The target is a DUF2604 domain-containing protein from the Terrabacteria group.

Target sequence, possibly a single domain: MSNQKETITIVVNGRPVEVDANSNAPLKSLIGRALEESGNAGQPKENWELRDAKGDLLDLDRKISDFGFGVGITLFLNLKAGVGGNS

Starting nanobody, numbered sequentially along the chain: QVQLVESVGGLVQPGDSLRLSCAASGPPYGIYVDAWFRQVPGKEREFVSHITSDDWTFYADSVEGRFTISRDSAKRTVYLQMNTLAPEDTAAYYCAAWEFDERGRGYILVSISWGQGTLVTVSS

Predicted complex (target, then binder):
Amino acid sequence: MSNQKETITIVVNGRPVEVDANSNAPLKSLIGRALEESGNAGQPKENWELRDAKGDLLDLDRKISDFGFGVGITLFLNLKAGVGGNS
Amino acid sequence: QVQLVESVGGLVQPGDSLRLSCAASGPPYGIYVDAWFRQVPGKEREFVSHITSDDWTFYADSVEGRFTISRDSAKRTVYLQMNTLAPEDTAAYYCAAWEFDERGRGYILVSISWGQGTLVTVSS
């Protein structure tokens, strides 16, 4: 068995970045990479949600290959409501 | 090719409200994420809000609680309701549409369309 690497586009608060995905890793592995690439590394990974273009929340603990994504898909990474310093 | 046209902005006073609209025309795609961005002269364009295909909304910290994004799918129009406007909200506002097709069980971005921009000025 060989690892497959795929590029996934992550839109972080409206800013798209491309992240190389290890298909054998859990989906949450993409969050840290996406935050670094978009300049949002100051917020803990736990404060973010990952959704698809319909808005469906994705299970971060599932293996990327288990989602059945096609090549080049786009996901959305946003801060959870009430996080990010507003009060 | 989807085309986006923003409503006319305006000159308003601090504390006022203003509603922007963004009407889409051209061939429809199945899945859209619609967004608003703004740009102050001399600065990079910054995210304001987006709404996913199933109406999940997200806002930049600076506007959360004051601005509301909404969509009327029958009119193919996206709105930005801006309440409690302050001078720092002065900017050119742009709507955007990210258009997707299904690829496997995910969605692939096929195009990004932008409106022409509309100026909102909040007097100081």

All structures and outcomes here are computed estimates of how well the two proteins fit, and none has been tested in the laboratory.

## Trial 1: Ser53 and Arg103

Swapping the binder's Ser53 to Leu and Arg103 to Tyr is predicted to weaken binding, so the starting nanobody remains the working design. Ser53, in the CDR2 loop, shares a backbone hydrogen bond with target Ala53. Arg103, in CDR3, hydrogen-bonds to the backbone of target Gly70 and Val71 and rests against Ile73. The variant cannot be placed reliably, which leaves the cause unclear.

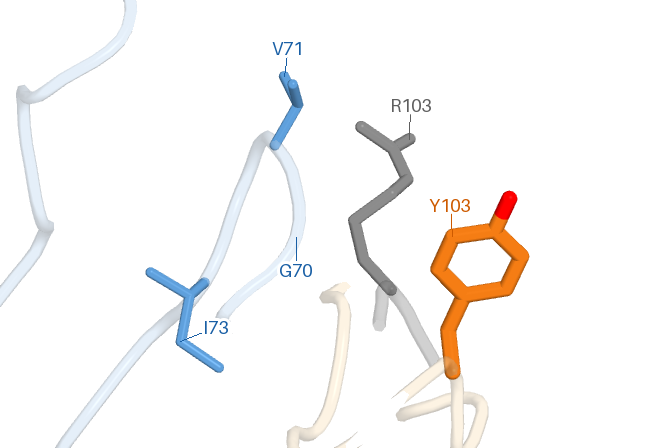
Arg103 to Tyr beside target Gly70, Val71 and Ile73, with the old side chain gray, the new one orange and target residues blue. Throughout, dashed lines are the polar contacts of just the one model drawn; the text goes by what most predictions agree on, which may be fewer bonds.

## Trial 2: Phe58, Arg103 and Tyr107

With Phe58 to Tyr, Arg103 to Ser and Tyr107 to Asn in the binder, predicted affinity decreases, and the swaps are dropped. Tyr58 gains a hydrogen bond to target Asn13, but Ser103 makes no lasting contact. Tyr107 lies along the target's Asp52 to Lys54 loop and pairs its backbone with Thr74, whereas Asn107 keeps only Ala53. The smaller CDR3 side chains probably give up more than the new bond returns.

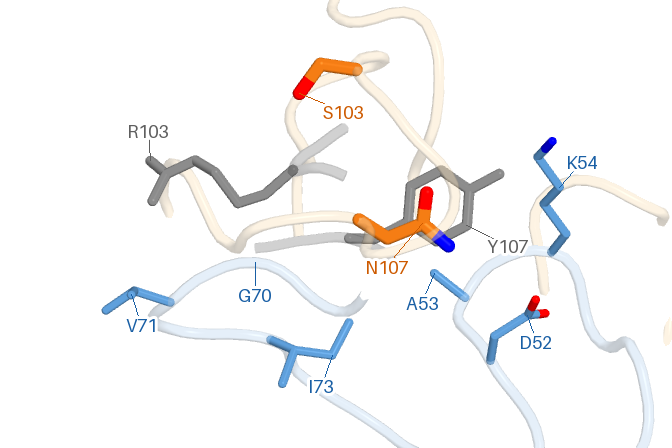
Tyr107 to Asn and Arg103 to Ser near target Asp52, Ala53, Lys54, Gly70, Val71 and Ile73.

## Trial 3: Phe58 and Arg105

The modelled interaction gets stronger when binder Phe58 goes to Tyr and Arg105 to Asn, and both swaps enter the working design. Phe58 sat against target Arg51 and Asn78. Tyr58 lies against Asn78 and Leu79, and its added hydroxyl offers a hydrogen bond to the Leu79 backbone. Asn105 keeps the arginine's backbone pairing with target Gly68 and adds a bond to the backbone of Phe67.

Exposed backbone makes a good partner for hydroxyls and amides, so either swap could help, apparently outweighing a lost bond between binder Ser53 and target Ala53.

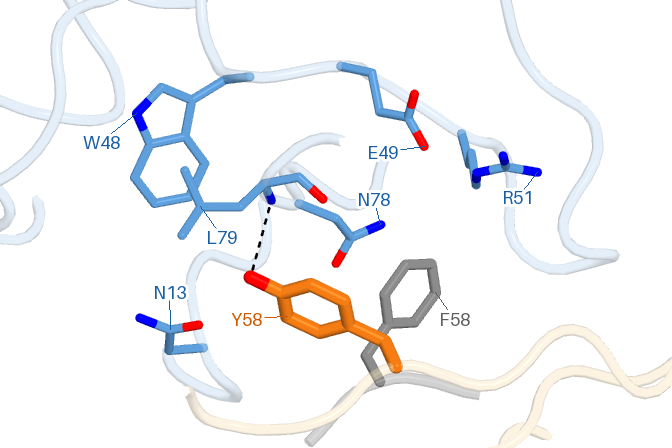
Phe58 to Tyr among target Asn13, Arg51, Asn78 and Leu79.

## Trial 4: Trp56, Tyr58 and Phe100

Changing binder Trp56 to Met, Tyr58 to Arg and Phe100 to Leu is predicted to be harmful, and the working design stands. The rings covered target Arg51, Asn78, Leu79, Ala53, Thr74 and Phe76. Without them the nanobody docks differently: Met56 meets target Pro16, Leu100 meets Asn13, and Arg58 forms a salt bridge with Glu18. The shift suggests that these aromatics together help fix the original orientation.

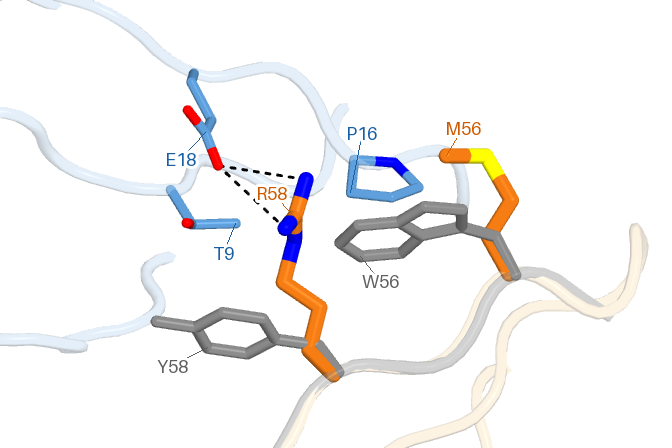
Tyr58 to Arg and Trp56 to Met near target Thr9, Pro16 and Glu18, with the old binder laid onto the new pose.

## Trial 5: Val33, Trp56 and Tyr107

Binder Val33 to Thr, Trp56 to Glu and Tyr107 to Val sharply lower predicted affinity and are discarded. Val33, in CDR1, touches the nonpolar target residues Ala53 and Phe76, while Trp56 covers Arg51 and Asn78 and Tyr107 lines the Asp52 to Lys54 loop. No dependable complex emerges. Losing so much nonpolar surface at once is a plausible cause.

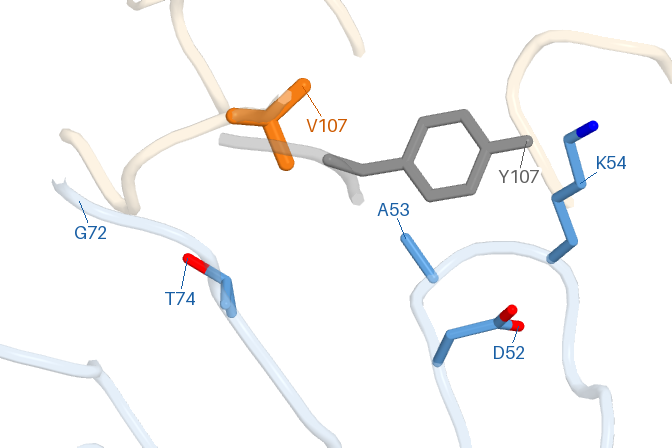
Tyr107 to Val beside target Asp52, Ala53, Lys54 and Thr74.

## Trial 6: Trp56, Gly106 and Ile108

Predicted affinity increases with binder Trp56 to Tyr, Gly106 to Tyr and Ile108 to Glu, and all three are carried forward. Tyr56 preserves the contacts with target Arg51 and Asn78. Where Gly106 only grazed the target, Tyr106 spreads over Phe69, Gly70, Val71 and Ile73 and bonds to the Val71 backbone. Glu108 adds target Val71 to the isoleucine's contact with Gly72.

Elsewhere, binder Asp54 gains a salt bridge with target Lys54, while binder Arg103 loses its bonds to Gly70 and Val71. No single swap can be credited.

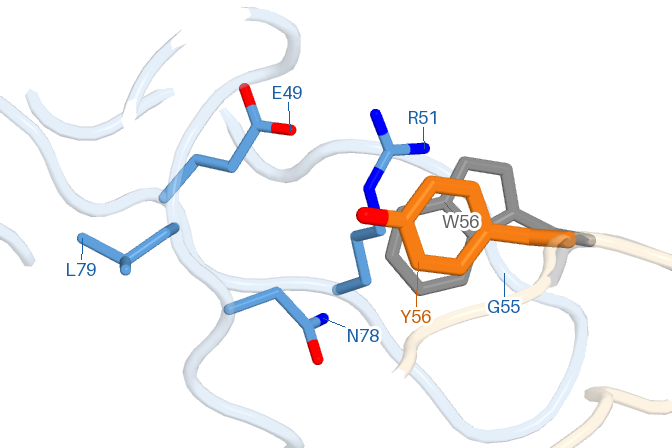
Trp56 to Tyr near target Arg51, Gly55, Asn78 and Leu79.

## Trial 7: Thr52 and Tyr106

Taking binder Thr52 to Trp and Tyr106 back to Gly is predicted to strengthen binding, and this becomes the working design. Thr52 touched target Lys54 and Gly55 and bonded to the Lys54 backbone. The broad indole of Trp52 also reaches Ala53 and Phe76, and the hydrogen bond moves to the backbone of target Asp52. Binder Tyr56 gains a bond to target Asn78, and binder Trp98 now reaches Gly14 and Pro16.

Gly106 gives up the tyrosine's contacts, which are evidently dispensable here. Trp52 is the likelier source of the gain, though it is not tested alone.

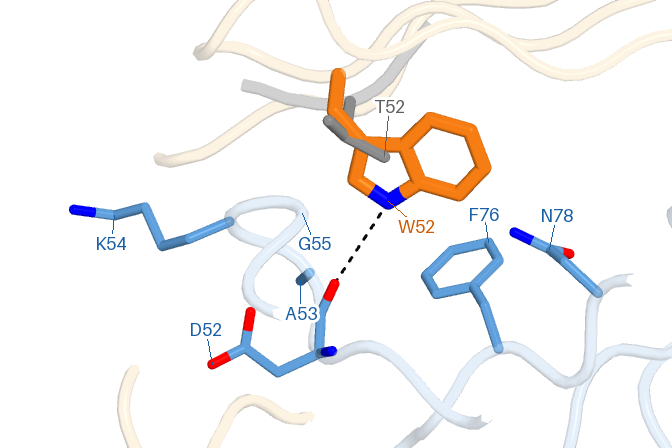
Thr52 to Trp against target Asp52, Ala53, Lys54, Gly55 and Phe76.

## Trial 8: Tyr29 and Leu109

The modelled interaction gets much weaker with binder Tyr29 to Leu and Leu109 to Gln, so neither is kept. Position 29 has no lasting target contact in either form. Leu109 bonds through its backbone to target Thr74, while Gln109 merely brushes Gly72 and Thr74. The bond from binder Tyr56 to target Asn78 also disappears. Glutamine has the same backbone groups as leucine, so the losses may reflect a change in loop shape.

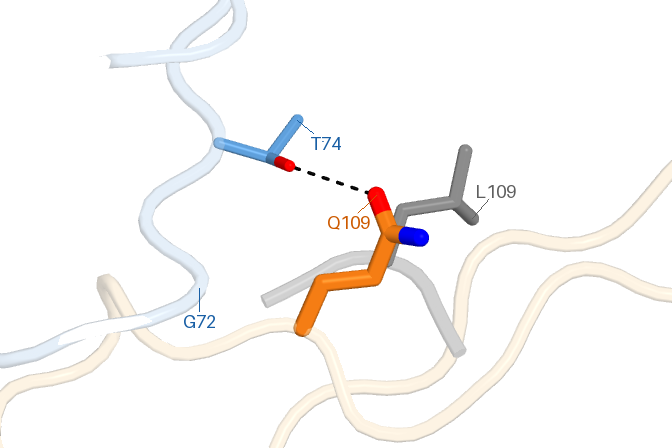
Leu109 to Gln beside target Gly72 and Thr74.

## Trial 9: Asp54 and Asn105

Binder Asp54 to Glu and Asn105 to Asp are predicted to be very harmful and are set aside. Asp54 touches target Gly55 and sits near the like-charged Asp56, and glutamate keeps that charge. Aspartate at 105 lacks the amide donor that asparagine can offer the target's Phe67 backbone. Both are possible liabilities, but the variant's placement is too uncertain to confirm either.

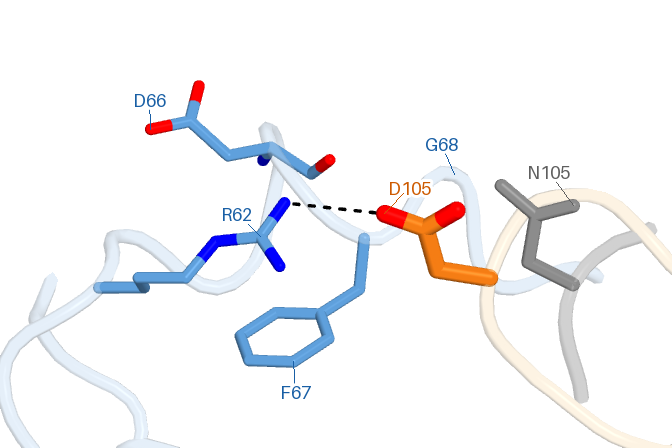
Asn105 to Asp near target Arg62, Asp66, Phe67 and Gly68.

## Trial 10: Tyr56, Glu108 and Leu109

Predicted affinity falls steeply with binder Tyr56 to Phe, Glu108 to Thr and Leu109 to Thr, leaving the working design unchanged. The threonines add hydrogen bonds to the target's Gly72 backbone and to Thr74. However, Phe56 keeps target Arg51 but has no hydroxyl for Asn78, and binder Trp98 leaves target Val11, Gly14 and Pro16. New surface hydrogen bonds compete with water and may be poor compensation for lost nonpolar contact.

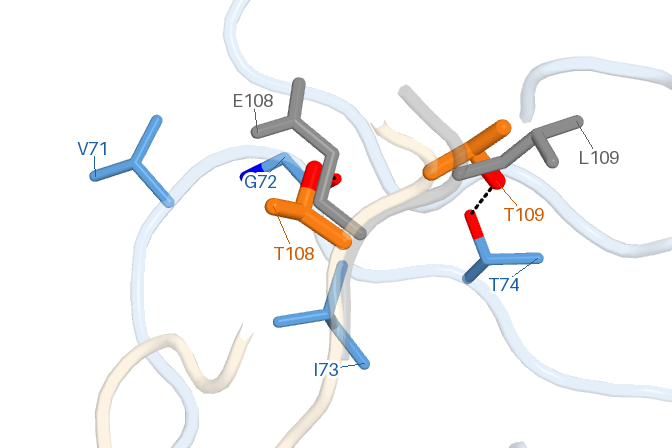
Glu108 to Thr and Leu109 to Thr along target Val71, Gly72, Ile73 and Thr74.

## Trial 11: Asp54 and Tyr58

Swapping binder Asp54 to Pro and Tyr58 to Leu is predicted to weaken binding, and the pair is dropped. Proline removes the charge near target Asp56 but also the contact with Gly55. Leu58 still reaches target Asn78, yet loses both the contact and the hydrogen bond with Leu79. A new bond from binder Tyr56 to target Arg51 apparently does not make up the difference.

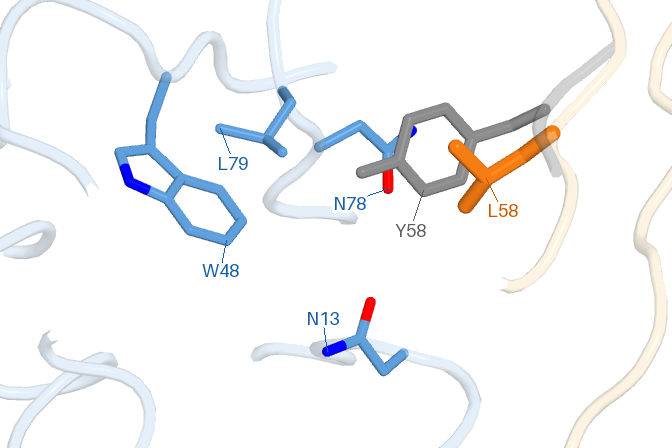
Tyr58 to Leu near target Asn13, Trp48, Asn78 and Leu79.

## Trial 12: Tyr56 and Glu108

Binder Tyr56 to Ser with Glu108 to Ile makes the modelled interaction far weaker and is not adopted. Serine retains a hydroxyl, but it loses the bond to target Asn78 and hardly reaches Arg51. Ile108 touches target Gly72 just as glutamate did, although neighbouring binder Leu109 loses its bond to Thr74. The missing ring is a likely contributor, since it both covers the arginine and holds the hydroxyl out toward Asn78.

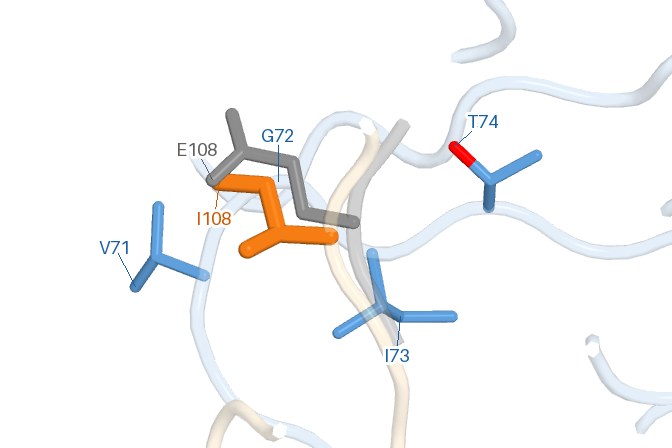
Glu108 to Ile beside target Val71, Gly72, Ile73 and Thr74.

## Trial 13: Ile31, Asp54 and Gly106

A large drop in predicted affinity follows binder Ile31 to Leu, Asp54 to Glu and Gly106 to Asn, so the working design stays. Ile31 rests on target Lys54, Asp54 on Gly55, and Gly106 skims Phe69 and Ile73. The variant has no trustworthy pose, and these modest contacts do not explain why. Simple crowding at 106 seems unlikely, as tyrosine fitted there earlier.

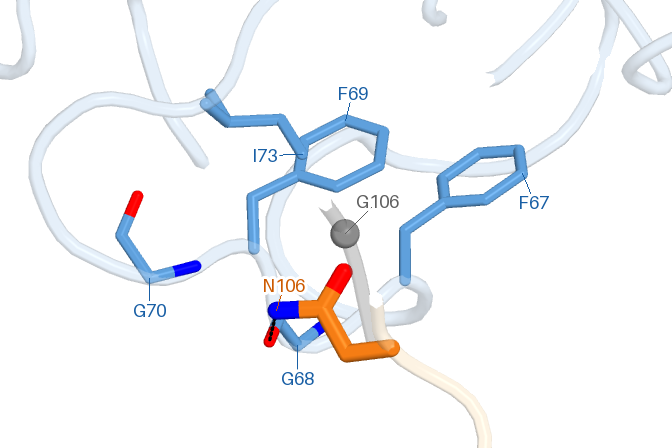
Gly106 to Asn near target Phe67, Gly68, Phe69, Gly70 and Ile73.

## Trial 14: Val33 and Asp54

Changing binder Val33 to Ile and Asp54 to Tyr is predicted to weaken binding greatly, and both are rejected. Ile33 meets the same target residues as valine, Ala53 and Phe76, while Tyr54 leaves Gly55 and only skirts Lys54. Binder Tyr56, Trp98 and Asn105 lose interactions with target Asn78, Gly14 and Gly68, respectively. The extra bulk may nudge the nanobody out of its close fit.

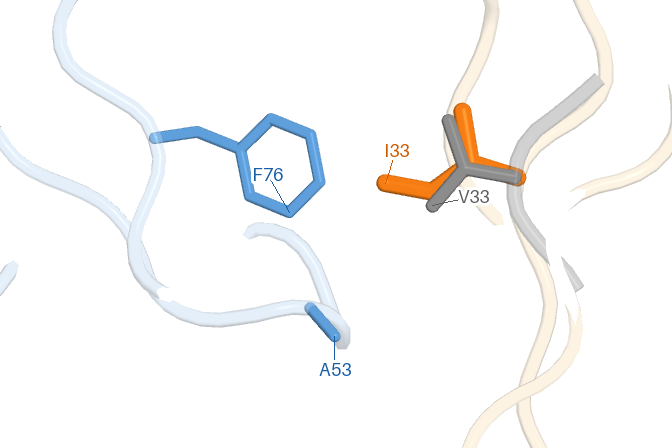
Val33 to Ile against target Ala53 and Phe76.

## Trial 15: Phe100 and Tyr107

Binder Phe100 to Lys and Tyr107 to Trp are predicted to do major harm and go no further. Phe100 covers target Ala53, Thr74 and Phe76, and Tyr107 also lies against Ala53. Lysine would bring a charge onto a largely nonpolar patch, and tryptophan may be too wide beside it. Both remain inferences, because the variant finds no convincing position.

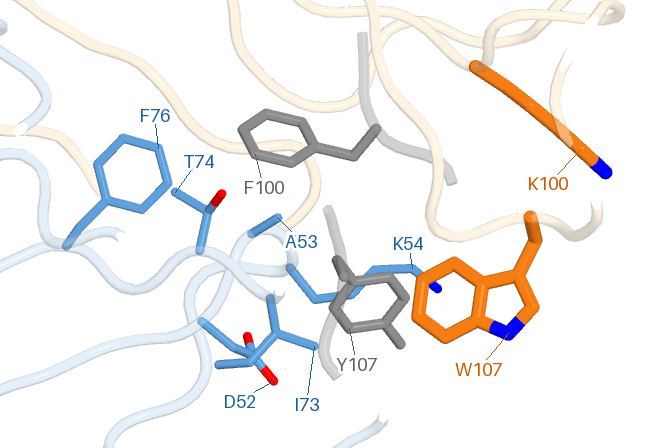
Tyr107 to Trp and Phe100 to Lys near target Ala53, Lys54, Thr74 and Phe76, with the variant laid onto the earlier design's pose.

## Trial 16: Tyr56 and Asn105

With binder Tyr56 to Trp and Asn105 to Asp, the modelled interaction gets much weaker, and the working design is retained. Trp56 touches target Arg51 and Asn78 but lacks the tyrosine's hydrogen bond. Asp105 keeps its backbone pairing with target Gly68 and loses the bond to Phe67. Although binder Tyr58 gains a bond to target Asn13, the result suggests that similar shape cannot replace well-placed polar groups.

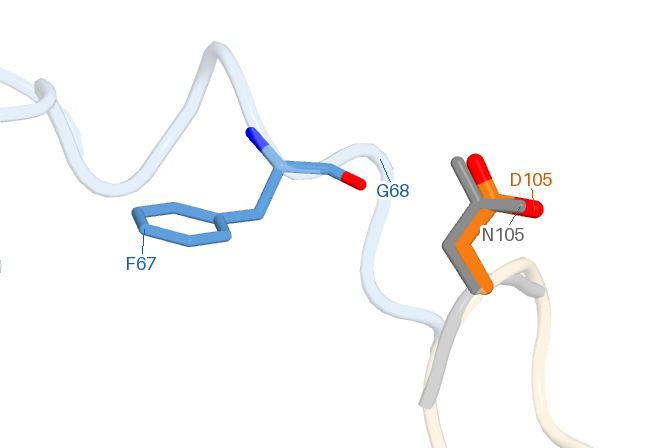
Asn105 to Asp beside target Phe67 and Gly68.

## Trial 17: Asp54, Tyr56 and Tyr107

Predicted affinity decreases sharply for binder Asp54 to His, Tyr56 to Arg and Tyr107 to Phe, and none is kept. His54 leaves target Gly55 and is barely within reach of Lys54 and Asp56. Arg56 loses the Asn78 bond and sets a positive charge beside target Arg51, which is probably repulsive. Phe107 retains most of the tyrosine's contacts but no longer reaches target Asp52.

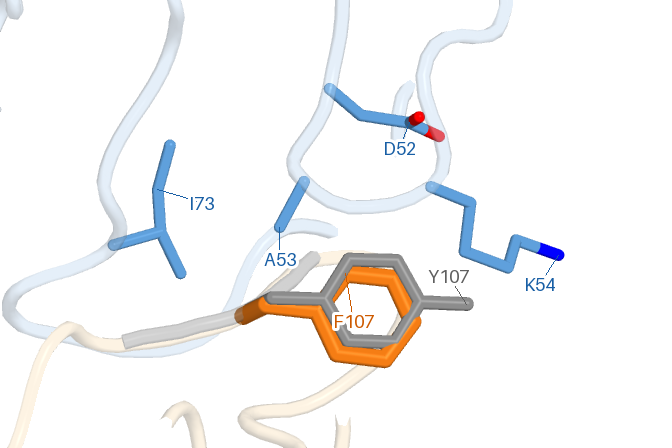
Tyr107 to Phe near target Asp52, Ala53, Lys54 and Ile73.

## Trial 18: Trp52 and Asn105

Binder Trp52 to Thr and Asn105 to Asp are predicted to weaken binding severely and are discarded. Thr52 bonds to the target's Lys54 backbone again but gives up Ala53 and Phe76, and binder Tyr56 and Tyr58 lose their bonds to Asn78 and Leu79. Asp105 trades its Gly68 contacts for a salt bridge with target Arg62 and backbone pairing with Phe67. That exposed ion pair seems too little to offset the losses around CDR2.

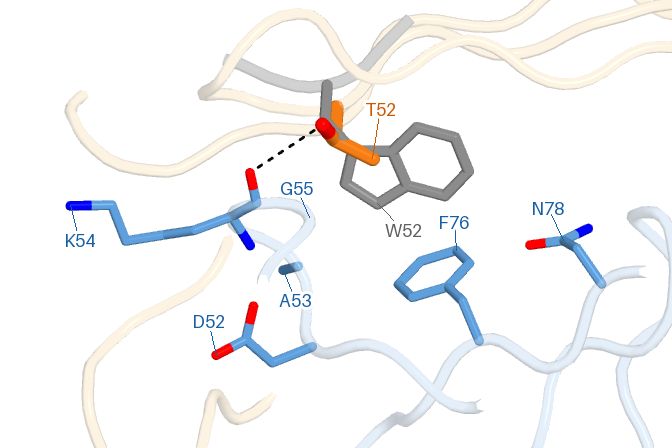
Trp52 to Thr beside target Asp52, Ala53, Lys54, Gly55 and Phe76.

## Trial 19: Tyr58, Asn105 and Tyr107

The modelled interaction becomes far weaker with binder Tyr58 to Gly, Asn105 to Tyr and Tyr107 to Ile, so the working design is unchanged. These swaps remove the ring on target Asn78 and Leu79, the amide beside Phe67, and the ring along Asp52 to Lys54. No reliable pose results, perhaps because separate anchors are disturbed together.

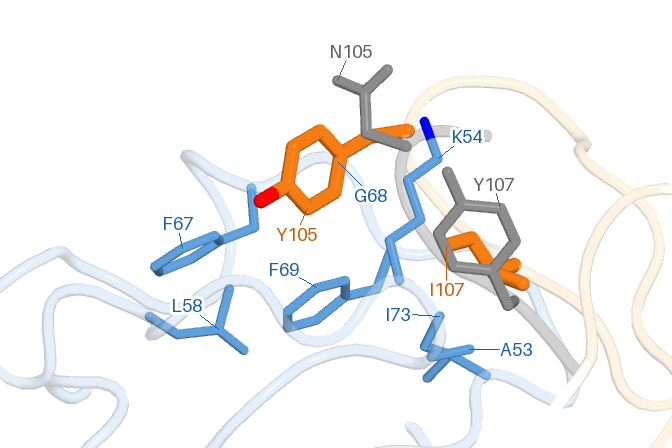
Tyr107 to Ile and Asn105 to Tyr near target Ala53, Lys54, Phe67, Gly68 and Ile73.

## What the predictions favor

The best design comes from trial 7 and carries Thr52 to Trp, Trp56 to Tyr, Phe58 to Tyr, Arg105 to Asn and Ile108 to Glu. It has a confidently modelled interface and is predicted to bind far more strongly than the start.

Its sequence is: QVQLVESVGGLVQPGDSLRLSCAASGPPYGIYVDAWFRQVPGKEREFVSHIWSDDYTYYADSVEGRFTISRDSAKRTVYLQMNTLAPEDTAAYYCAAWEFDERGNGYELVSISWGQGTLVTVSS

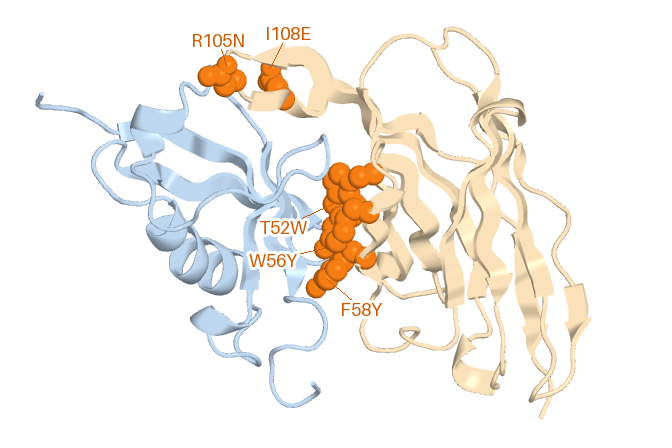
The whole final complex, with the target pale blue, the binder pale orange and side chains that differ from the start as orange spheres.

The predictions favor nonpolar, mostly aromatic cover over target Ala53 and Phe76, supplied by binder Val33, Trp52, Trp98, Phe100 and Tyr107. Binder Phe37, Phe47 and Trp98 extend that cover to target Gly14 and its neighbours. Toward target Arg51, Asn78 and Leu79, tyrosines at binder 56 and 58 are favored, each offering a ring and a hydroxyl.

Along target Phe67 to Thr74, the models rely largely on backbone hydrogen bonds from binder Arg103, Asn105, Tyr107 and Leu109, with a neutral amide favored at 105. Position 106 needs no large side chain, and the contribution of Glu108 is unresolved.

The predictions argue against stripping the aromatic anchors, placing a charge at binder 100 or a positive one at 56, and trading nonpolar contact for an exposed salt bridge or hydrogen bond. Every variant replacing binder Asp54 or Tyr107 also fares worse, even though Asp54 sits near a like charge. Because the swaps always come in groups, these preferences are firmer as a pattern than for any single position.